The starting design was an antibody Fv against a nuclear transport factor 2 family protein from Actinomycetospora. Its heavy chain sat over the end of a target helix and the following loop, while its light chain reached from that helix to a neighboring strand. All structures and binding effects described here were computed, not measured.

Target: MSTTVTEHPNVTALLEAFAALGEGDVGPSEALMTEDFVVVNHDNGAGDRHLVEGRDAFLGFLAGWAEFFEGTWAQRPLGIFGDDDHLVMLVHETGRRGDAVFDNRAVYVIEVRDGRWIRMDTYDRDREANAAFWDQVGVSGPPR

Starting design, numbered sequentially along each chain: VH: EVQLVQSGAEVKKPGASVKVSCKASGYRRRDFIIHWVRQAPGQGLEWMGRILLGSGITNYAQKFQGRVTMTRDTSISTAYMELSRLRSDDTAVYYCARLISGYWGQGTLVTVSS VL: QSVLTQPPSVSEAPRQRVTISCSGSSSNFEDMDVHWYQQLPGKAPKLLIYYDNFRAAGVSDRFSGSKSGTSASLAISGLQSEDEADYYCAATGGFPVIVVFGGGTKLTVL

Predicted complex (target, then binder):
């Protein structure tokens, strides 16, 4: 893909936060989230949606990802689009735990107010494959 | 903002070990990735490995497996890279870096000579 | 194990455009992310492009990146004398975690 990424400030901020997060630094993301930030991971083949209420709760959710995936967790932005009120990010996510391989494409939709993130909804491409991964590793989602 | 500050230059004899430090400042994060990359005189960049500072998880390039050890001290936000059984072709500038975020230390020259 | 191939040098006149290639020989190159760095003499590298085509903060829009198949490219338009530097591609990803640098390309502005 040779498309120029963006000029909108909200898109630039997301890209920079995502790059920092890819190297384990949640600081830029934390600065952009409102205290009452909400994350909803929609039904991805496990039959349940996952709700995380609050910035601190979500940061806690992220804290164990590297250890759970044994240092292999990676997220790659495939495209970022947005304006004053919304951001959409196409993401390729991968990780391994033991012999189990997680390989997922997702859409993240972020609601923005005054440059800050108030809500994120995530939607996975292949619900059956994701459910199979979580069954294989014996949990219903990434650890908290 | 984010800065990576490395220890000073070292001169070593073949067979010795060297330990380079990299202090990360400006972070509010408990677990973050530091890469180690070296560059021999007149040569290109060579990845040595990486460490997650909070958990201590490491991954090493195959070339350095068995000779490199990466550690950290979380209380002072400092990563360390130790290279053992040095030889003359280990003479290089050693960088710590966050590759995707674009933060590089100033580099540490390690000279290995008899 | 993986190798990224860059031309050793490229040159072009001021105000023109140059492209620097980065070719992967690994079967999984398409699934890796490519980043580009500029290195001035005696300095640490500076990130220009990450995740194939996103510009780093403060980097001029004269720099752009692309990736297709087994090849990635850095393009520099409106060449200026201060663009003379070494340029490196790097690819990241895989299991176990892998980072590979290209051999570097010296850009001369004639």
């Amino acid at each position: 893909m040779s498309t120029t990424v963006t000029e909108h400030p909200n898109v630039t901020a997301l890209l920079e936060a995502f790059a920092a997060l890819g190297e384990g630094d949640v600081g830029p993301s934390e600065a952009l989230m409102t205290e009452d930030f909400v994350v909803v991971n929609h039904d991805n083949g496990a039959g349940d949606r996952h709700l995380v209420e609050g910035r601190d709760a979500f940061l806690g959710f992220l804290a164990g990802w590297a250890e759970f995936f044994e240092g292999t967790w990676a997220q790659r932005p495939l495209g970022i689009f947005g304006d004053d009120d919304h951001l959409v990010m196409l993401v390729h996510e991968t990780g391994r735990r033991g012999d189990a391989v997680f390989d997922n494409r997702a859409v993240y939709v972020i609601e923005v107010r005054d440059g800050r993130w108030i809500r994120m909804d995530t939607y996975d491409r292949d619900r059956e494959a994701n459910a199979a991964f979580w069954d294989q590793v014996g949990v219903s989602g990434p650890p908290r | 903002e984010v800065q990576l500050v490395q220890s000073g230059a070292e001169v070593k004899k073949p067979g010795a070990s060297v330990k380079v430090s990299c202090k990360a400042s400006g972070y509010r994060r408990r677990d973050f990735i530091i890469h180690w990359v070296r560059q021999a005189p007149g040569q290109g960049l060579e990845w040595m490995g990486r460490i997650l500072l909070g958990s201590g998880i490491t991954n090493y390039a195959q070339k350095f497996q068995g000779r490199v050890t990466m550690t950290r001290d979380t209380s002072i936000s400092t990563a360390y890279m130790e290279l053992s059984r040095l030889r003359s072709d280990d003479t290089a500038v050693y960088y710590c870096a966050r590759l995707i975020s674009g933060y590089w230390g100033q580099g540490t020259l390690v000279t290995v000579s008899s | 194990q993986s190798v990224l191939t860059q031309p050793p040098s490229v040159s072009e006149a001021p105000r023109q455009r140059v492209t620097i290639s980065c070719s992967g020989s690994s079967s999984n190159f398409e699934d890796m992310d490519v980043h580009w760095y500029q290195q001035l003499p005696g300095k640490a590298p500076k990130l220009l492009i990450y995740y194939d085509n996103f510009r780093a903060a403060g980097v001029s829009d004269r720099f752009s990146g692309s990736k297709s198949g087994t090849s990635a490219s850095l393009a520099i338009s409106g060449l200026q004398s201060e663009d003379e530097a070494d340029y490196y591609c790097a690819a990241t990803g895989g299991f176990p975690v892998i980072v590979v640098f290209g051999g570097g390309t010296k850009l001369t502005v004639l």

Heavy-chain CDR-H3 gathered around target E23, and CDR-H1 lay along target G24 to V26. Light-chain aromatics covered target L15, A19 and P77, and CDR-L1 met target R76.

## Round 1

Heavy-chain R29->F/I57->N replaced residues resting on target V26 and E70, respectively. With both applied, predicted binding was greatly reduced. No reliable pose emerged, so contacts could not explain the drop.

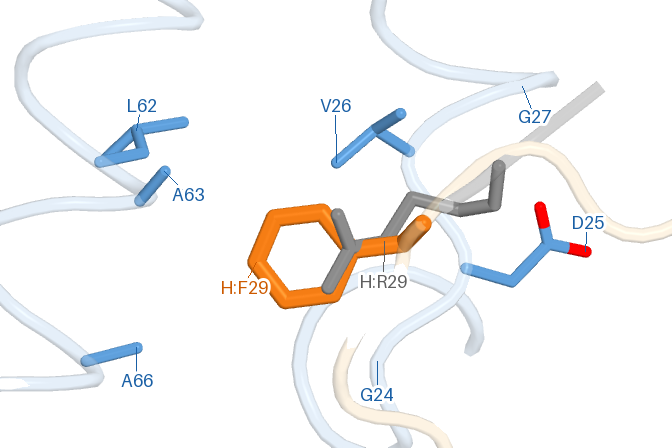
Heavy-chain R29->F near target V26 and A63, with the old side chain gray, the new one orange and target residues blue. In every panel, a dashed line is a polar contact in that particular model; the text follows the consensus of the predictions, so the two can differ.

## Round 2

Next came heavy-chain I100->H, where isoleucine touched target A19 and E23. It hurt modelled binding. Histidine kept the backbone hydrogen bond to E23 but left A19, suggesting that this small nonpolar contact mattered.

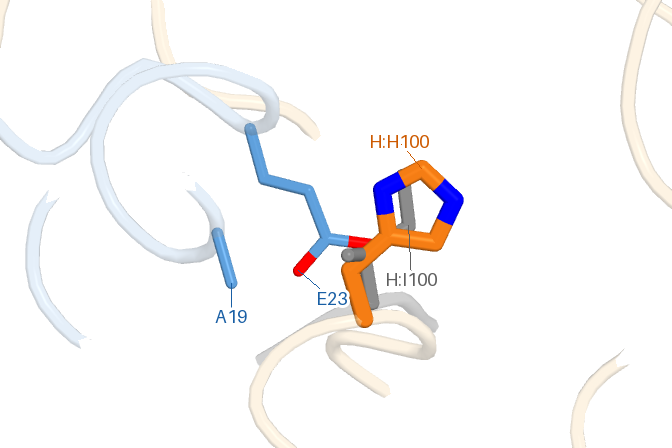
Heavy-chain I100->H beside target A19 and E23.

## Round 3

Heavy-chain R29->S/S101->T replaced an arginine against target V26 and a serine hydrogen-bonded to target E23. The predicted verdict was favorable, and both changes were carried forward.

T101 kept the E23 bonds and added packing against target A19 and A20, plausibly through its extra methyl. S29 bonded to the target G24 backbone, while neighboring heavy-chain R28 gained backbone bonds to target D25 and V26. Either change could have supplied the gain.

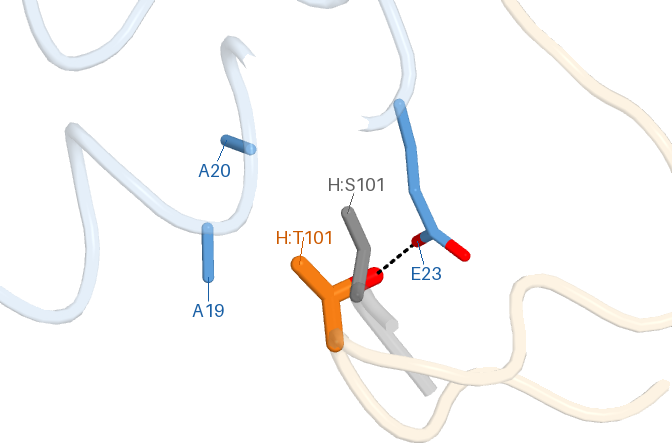
Heavy-chain S101->T beside target A19, A20 and E23.

## Round 4

Heavy-chain R28->T/S29->R altered CDR-H1, where R28 made backbone bonds along target D25 to G27 and a salt bridge to E30, and S29 bonded to target G24. With this pair applied, expected binding fell below the best design so far. R29 took over the salt bridge, but T28 only grazed the target. A charge pair apparently could not replace the backbone bonds.

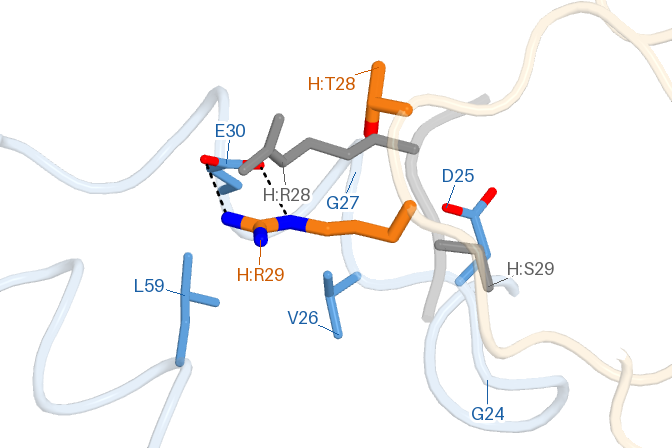
Heavy-chain R28->T/S29->R near target G24 to G27 and E30.

## Round 5

Heavy-chain R28->E/light-chain D33->E replaced the salt-bridge partners of target E30 and R76, respectively. This hurt predicted binding. E28 kept its backbone bond to target D25 but brought negative charge near E30, while E33 touched R76 without bridging. Repulsion probably contributed, though the changes were not separated.

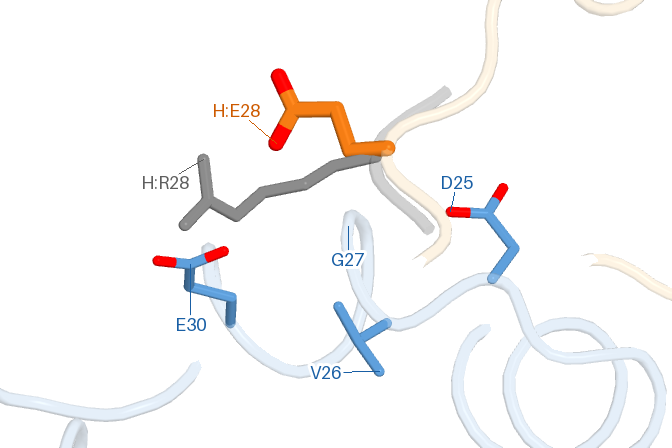
Heavy-chain R28->E near target D25 and E30.

## Round 6

Heavy-chain T101->M replaced the threonine nestled against target A19, A20 and E23. The computed verdict was strongly unfavorable, with no trustworthy pose. Methionine, longer and lacking a hydroxyl, presumably suited this partly polar site poorly.

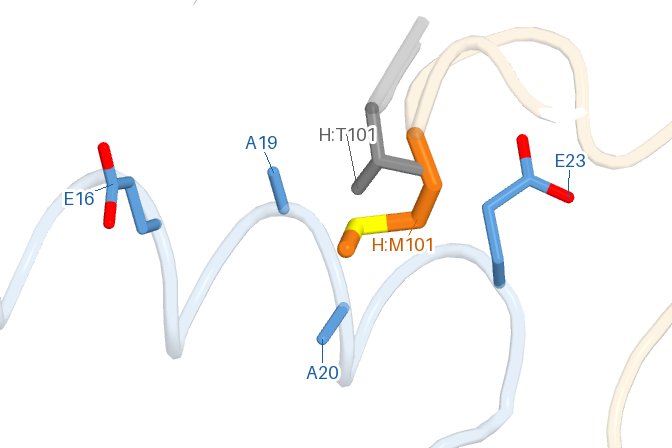
Heavy-chain T101->M near target A19, A20 and E23.

## Round 7

Heavy-chain R28->L changed only the arginine lying along target D25 to G27 and E30. With leucine there, modelled binding was reduced. It merely rested on G27, and heavy-chain R98 lost a salt bridge to target E23. Nonpolar packing seemed a poor substitute for the loop's polar attachments.

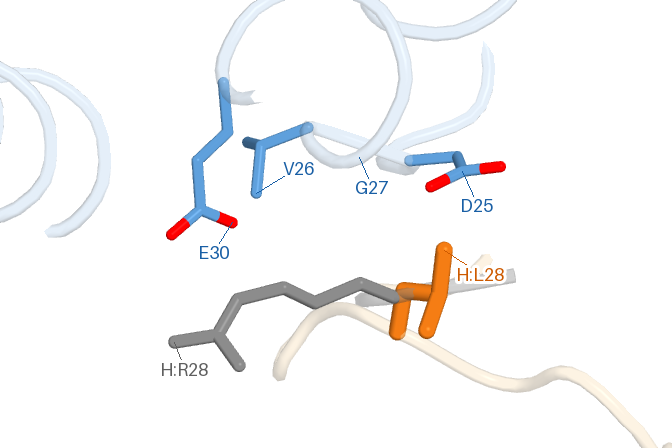
Heavy-chain R28->L near target D25, G27 and E30.

## Round 8

Light-chain F54->Y added a hydroxyl to a CDR-L2 ring touching target L15 and P77. It helped predicted binding and was kept. Y54 retained only L15, which light-chain Y51 now also touched. The rings may have settled better around that leucine, but no new hydrogen bond explained the gain.

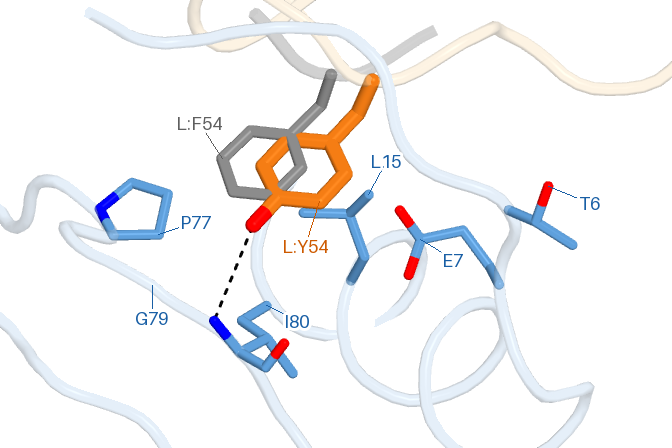
Light-chain F54->Y near target L15, P77 and I80.

## Round 9

Heavy-chain H35->R/light-chain N53->E replaced residues that just brushed target E23 and T3, respectively. The predicted verdict was neutral, and the pair was set aside. R35 formed a salt bridge with E23, while E53 made no lasting contact. Heavy-chain I100 lost target A19, perhaps offsetting the bridge.

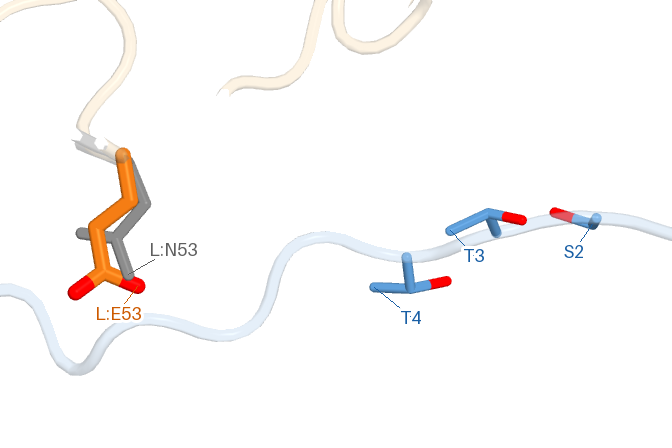
Light-chain N53->E near target S2, T3 and T4.

## Round 10

Light-chain D33->S/N53->E replaced the aspartate paired with target R76 and the asparagine skimming target T3. With both applied, computed binding was enhanced, and this became the best design so far.

S33 scarcely reached R76 and E53 found no steady partner, so the contacts did not explain the improvement. Light-chain D31 supplied a salt bridge to R76, which may have made a second acid dispensable.

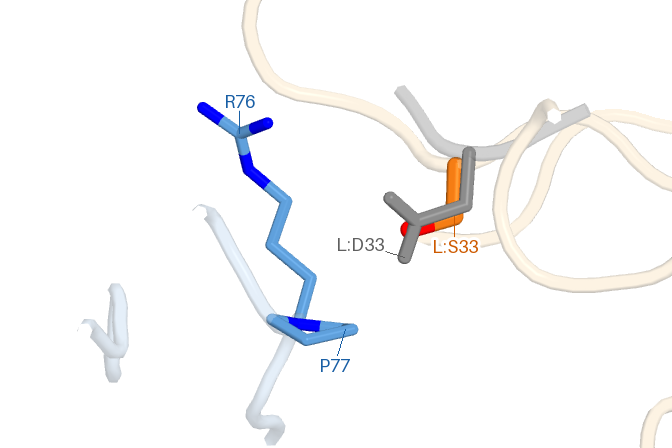
Light-chain D33->S beside target R76 and P77.

## Round 11

In heavy-chain I57->Q/L99->H, the old isoleucine touched target E70 and the leucine's backbone bonded to target E23. The pair badly hurt predicted binding. Q57 still met E70, but H99 lay against target A20, E23 and D25, and the pose shifted. Heavy-chain I33 and R98 lost their bonds to the E23 backbone, suggesting that this network had been disturbed.

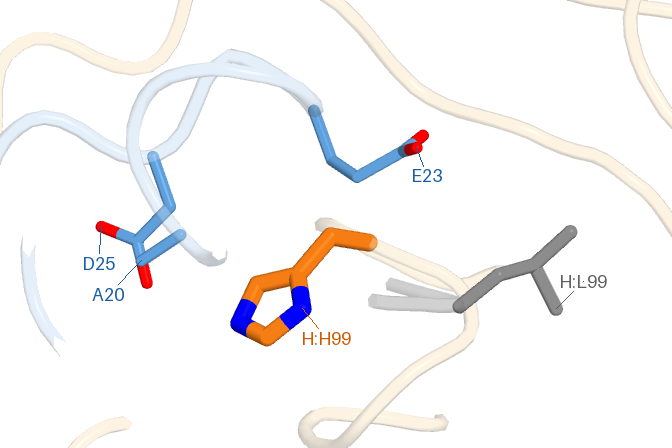
Heavy-chain L99->H near target A20, E23 and D25, with the old binder laid onto the new pose.

## Round 12

Heavy-chain T101->M returned on the updated design, where threonine still met target A19, A20 and E23. The modelled verdict was unfavorable. Methionine kept the packing and backbone bond but lost the side-chain bond to E23, and heavy-chain R28 lost its bonds to target D25 and E30. Both the missing hydroxyl and the added bulk may have counted.

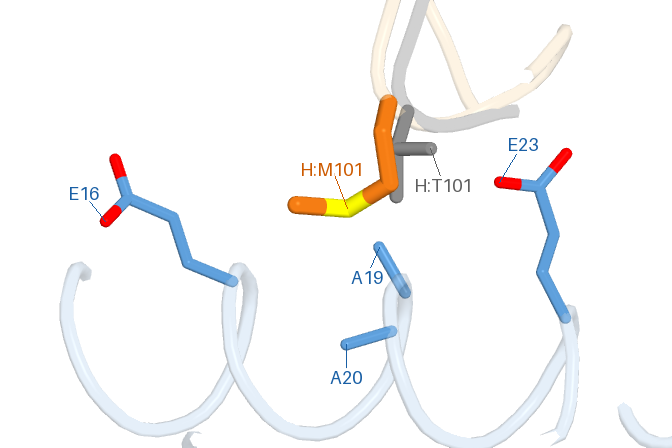
Heavy-chain T101->M beside target E16, A19, A20 and E23.

## Round 13

Heavy-chain R28->T/F32->I replaced the arginine spanning target D25 to E30 and a ring against D25. With these applied, predicted binding was roughly maintained, and neither was kept. Unlike in round 4, T28 held the backbone bond to D25, while I32 covered target G24 and D25. The loop's seating thus seemed more important than its salt bridge.

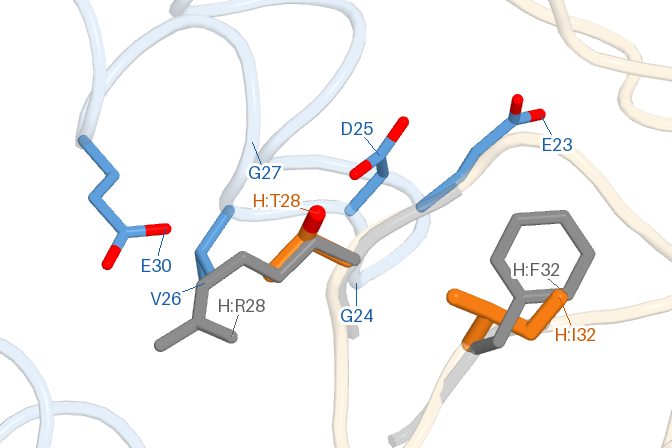
Heavy-chain R28->T/F32->I near target G24, D25, G27 and E30.

## Round 14

Next was heavy-chain I57->R/I100->H, the first isoleucine touching target E70 and the second A19 and E23. It left expected binding about the same and was not adopted. R57 gained a salt bridge to target E67, and H100 retained A19 this time. Heavy-chain T101 lost its E23 bonds while heavy-chain H35 gained one, so gains and losses may have balanced.

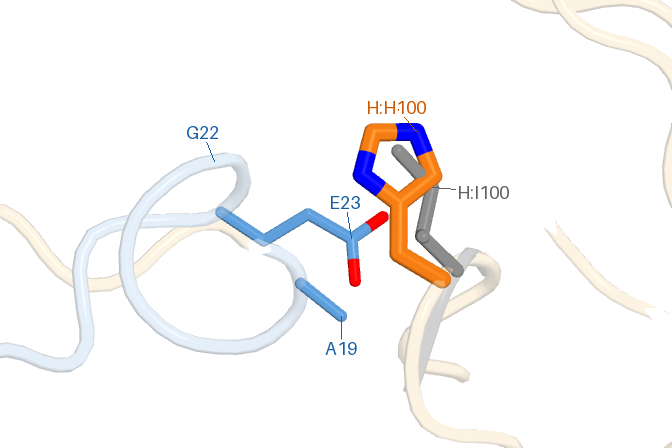
Heavy-chain I100->H near target A19, G22 and E23.

## Round 15

Light-chain S33->D/Y50->K replaced a serine grazing target R76 and a framework tyrosine covering target L15 and A19. The predicted verdict was strongly unfavorable. D33 regained its R76 bridge, but light-chain D31 lost its own. K50 kept L15 and paired with target E16, yet left A19. Losing aromatic cover on the helix was a plausible cause, though not isolated.

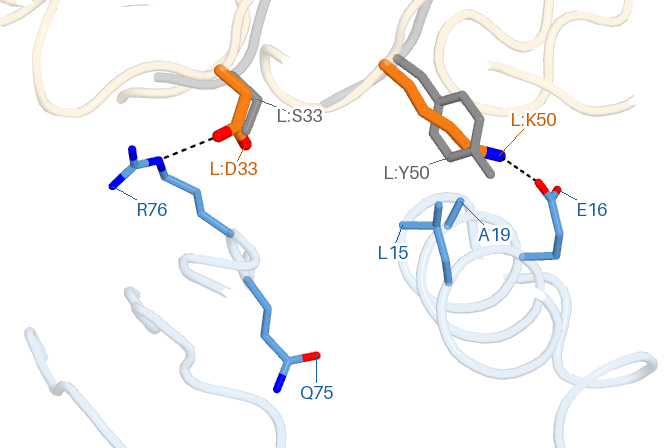
Light-chain S33->D/Y50->K near target L15, E16, A19 and R76.

## Round 16

Heavy-chain L52->G/T101->S trimmed a leucine just reaching target G71 and the threonine against target A19, A20 and E23. With both applied, computed binding was reduced. S101 kept the E23 bonds but lost both alanines, and G52 made no stable contact. The missing methyl probably mattered, although glycine may also have loosened CDR-H2.

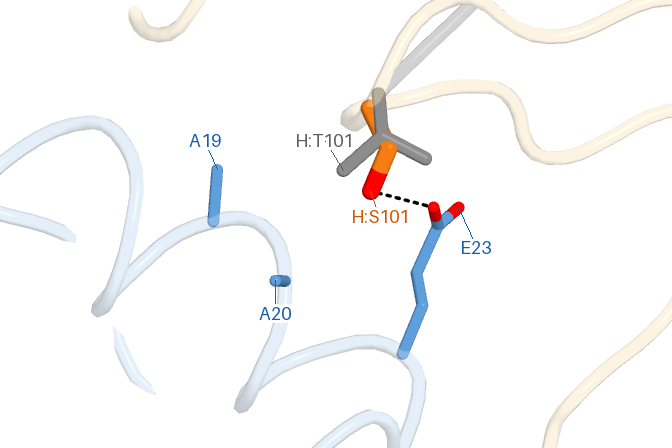
Heavy-chain T101->S beside target A19, A20 and E23.

## Round 17

Heavy-chain I100->L/light-chain Y51->L replaced an isoleucine on target A19 and E23 and a tyrosine on target F18, A19 and P77. This hurt predicted binding. Both leucines lost A19 while keeping their other partners, and heavy-chain T101 lost its E23 bonds. Uncovering the alanine was again a likely cost.

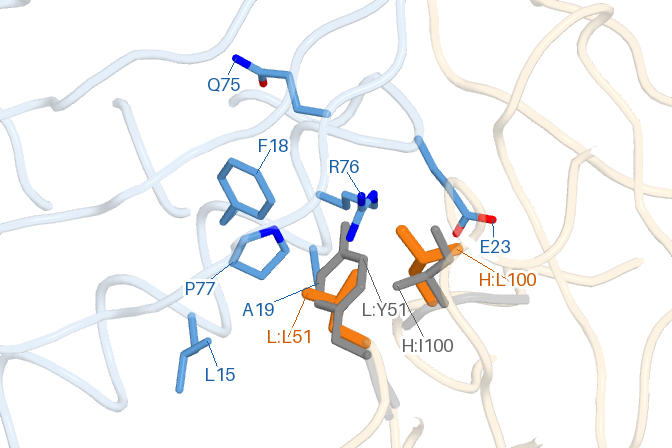
Heavy-chain I100->L/light-chain Y51->L near target F18, A19, E23 and P77.

## What the predictions favored

The best design overall came from round 10 and was predicted to bind far better than the start. It carried heavy-chain R29->S/S101->T and light-chain D33->S/N53->E/F54->Y.

Final design: VH: EVQLVQSGAEVKKPGASVKVSCKASGYRSRDFIIHWVRQAPGQGLEWMGRILLGSGITNYAQKFQGRVTMTRDTSISTAYMELSRLRSDDTAVYYCARLITGYWGQGTLVTVSS VL: QSVLTQPPSVSEAPRQRVTISCSGSSSNFEDMSVHWYQQLPGKAPKLLIYYDEYRAAGVSDRFSGSKSGTSASLAISGLQSEDEADYYCAATGGFPVIVVFGGGTKLTVL

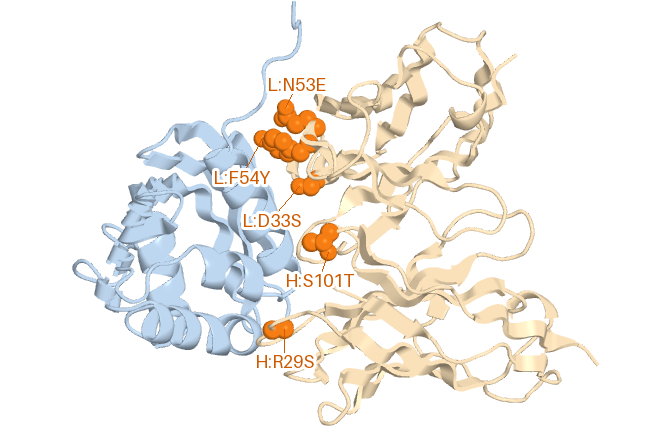
The final complex, with the target pale blue, the binder pale orange and side chains that differ from the start as orange spheres.

The predictions favored holding target E23 through backbone bonds from heavy-chain I33 and positions 99 to 101, with close packing over target A19. Threonine suited heavy-chain 101, offering both a hydroxyl and a methyl, and isoleucine suited 100. Tyrosines at light-chain 50, 51 and 54 suited the nonpolar patch of target L15, F18, A19 and P77.

At the edges, the models favored CDR-H1 backbone bonds along target D25 and V26, with arginine at heavy-chain 28 and a small polar residue at 29. One acid, light-chain D31, appeared sufficient for target R76.

The predictions argued against methionine at heavy-chain 101 and leucine at 28. Less certainly, because they came in pairs, they also disfavored an acid at heavy-chain 28, histidine at heavy-chain 99 and lysine at light-chain 50. New salt bridges brought no predicted gain when packing on target A19 or the backbone bonds were lost in exchange.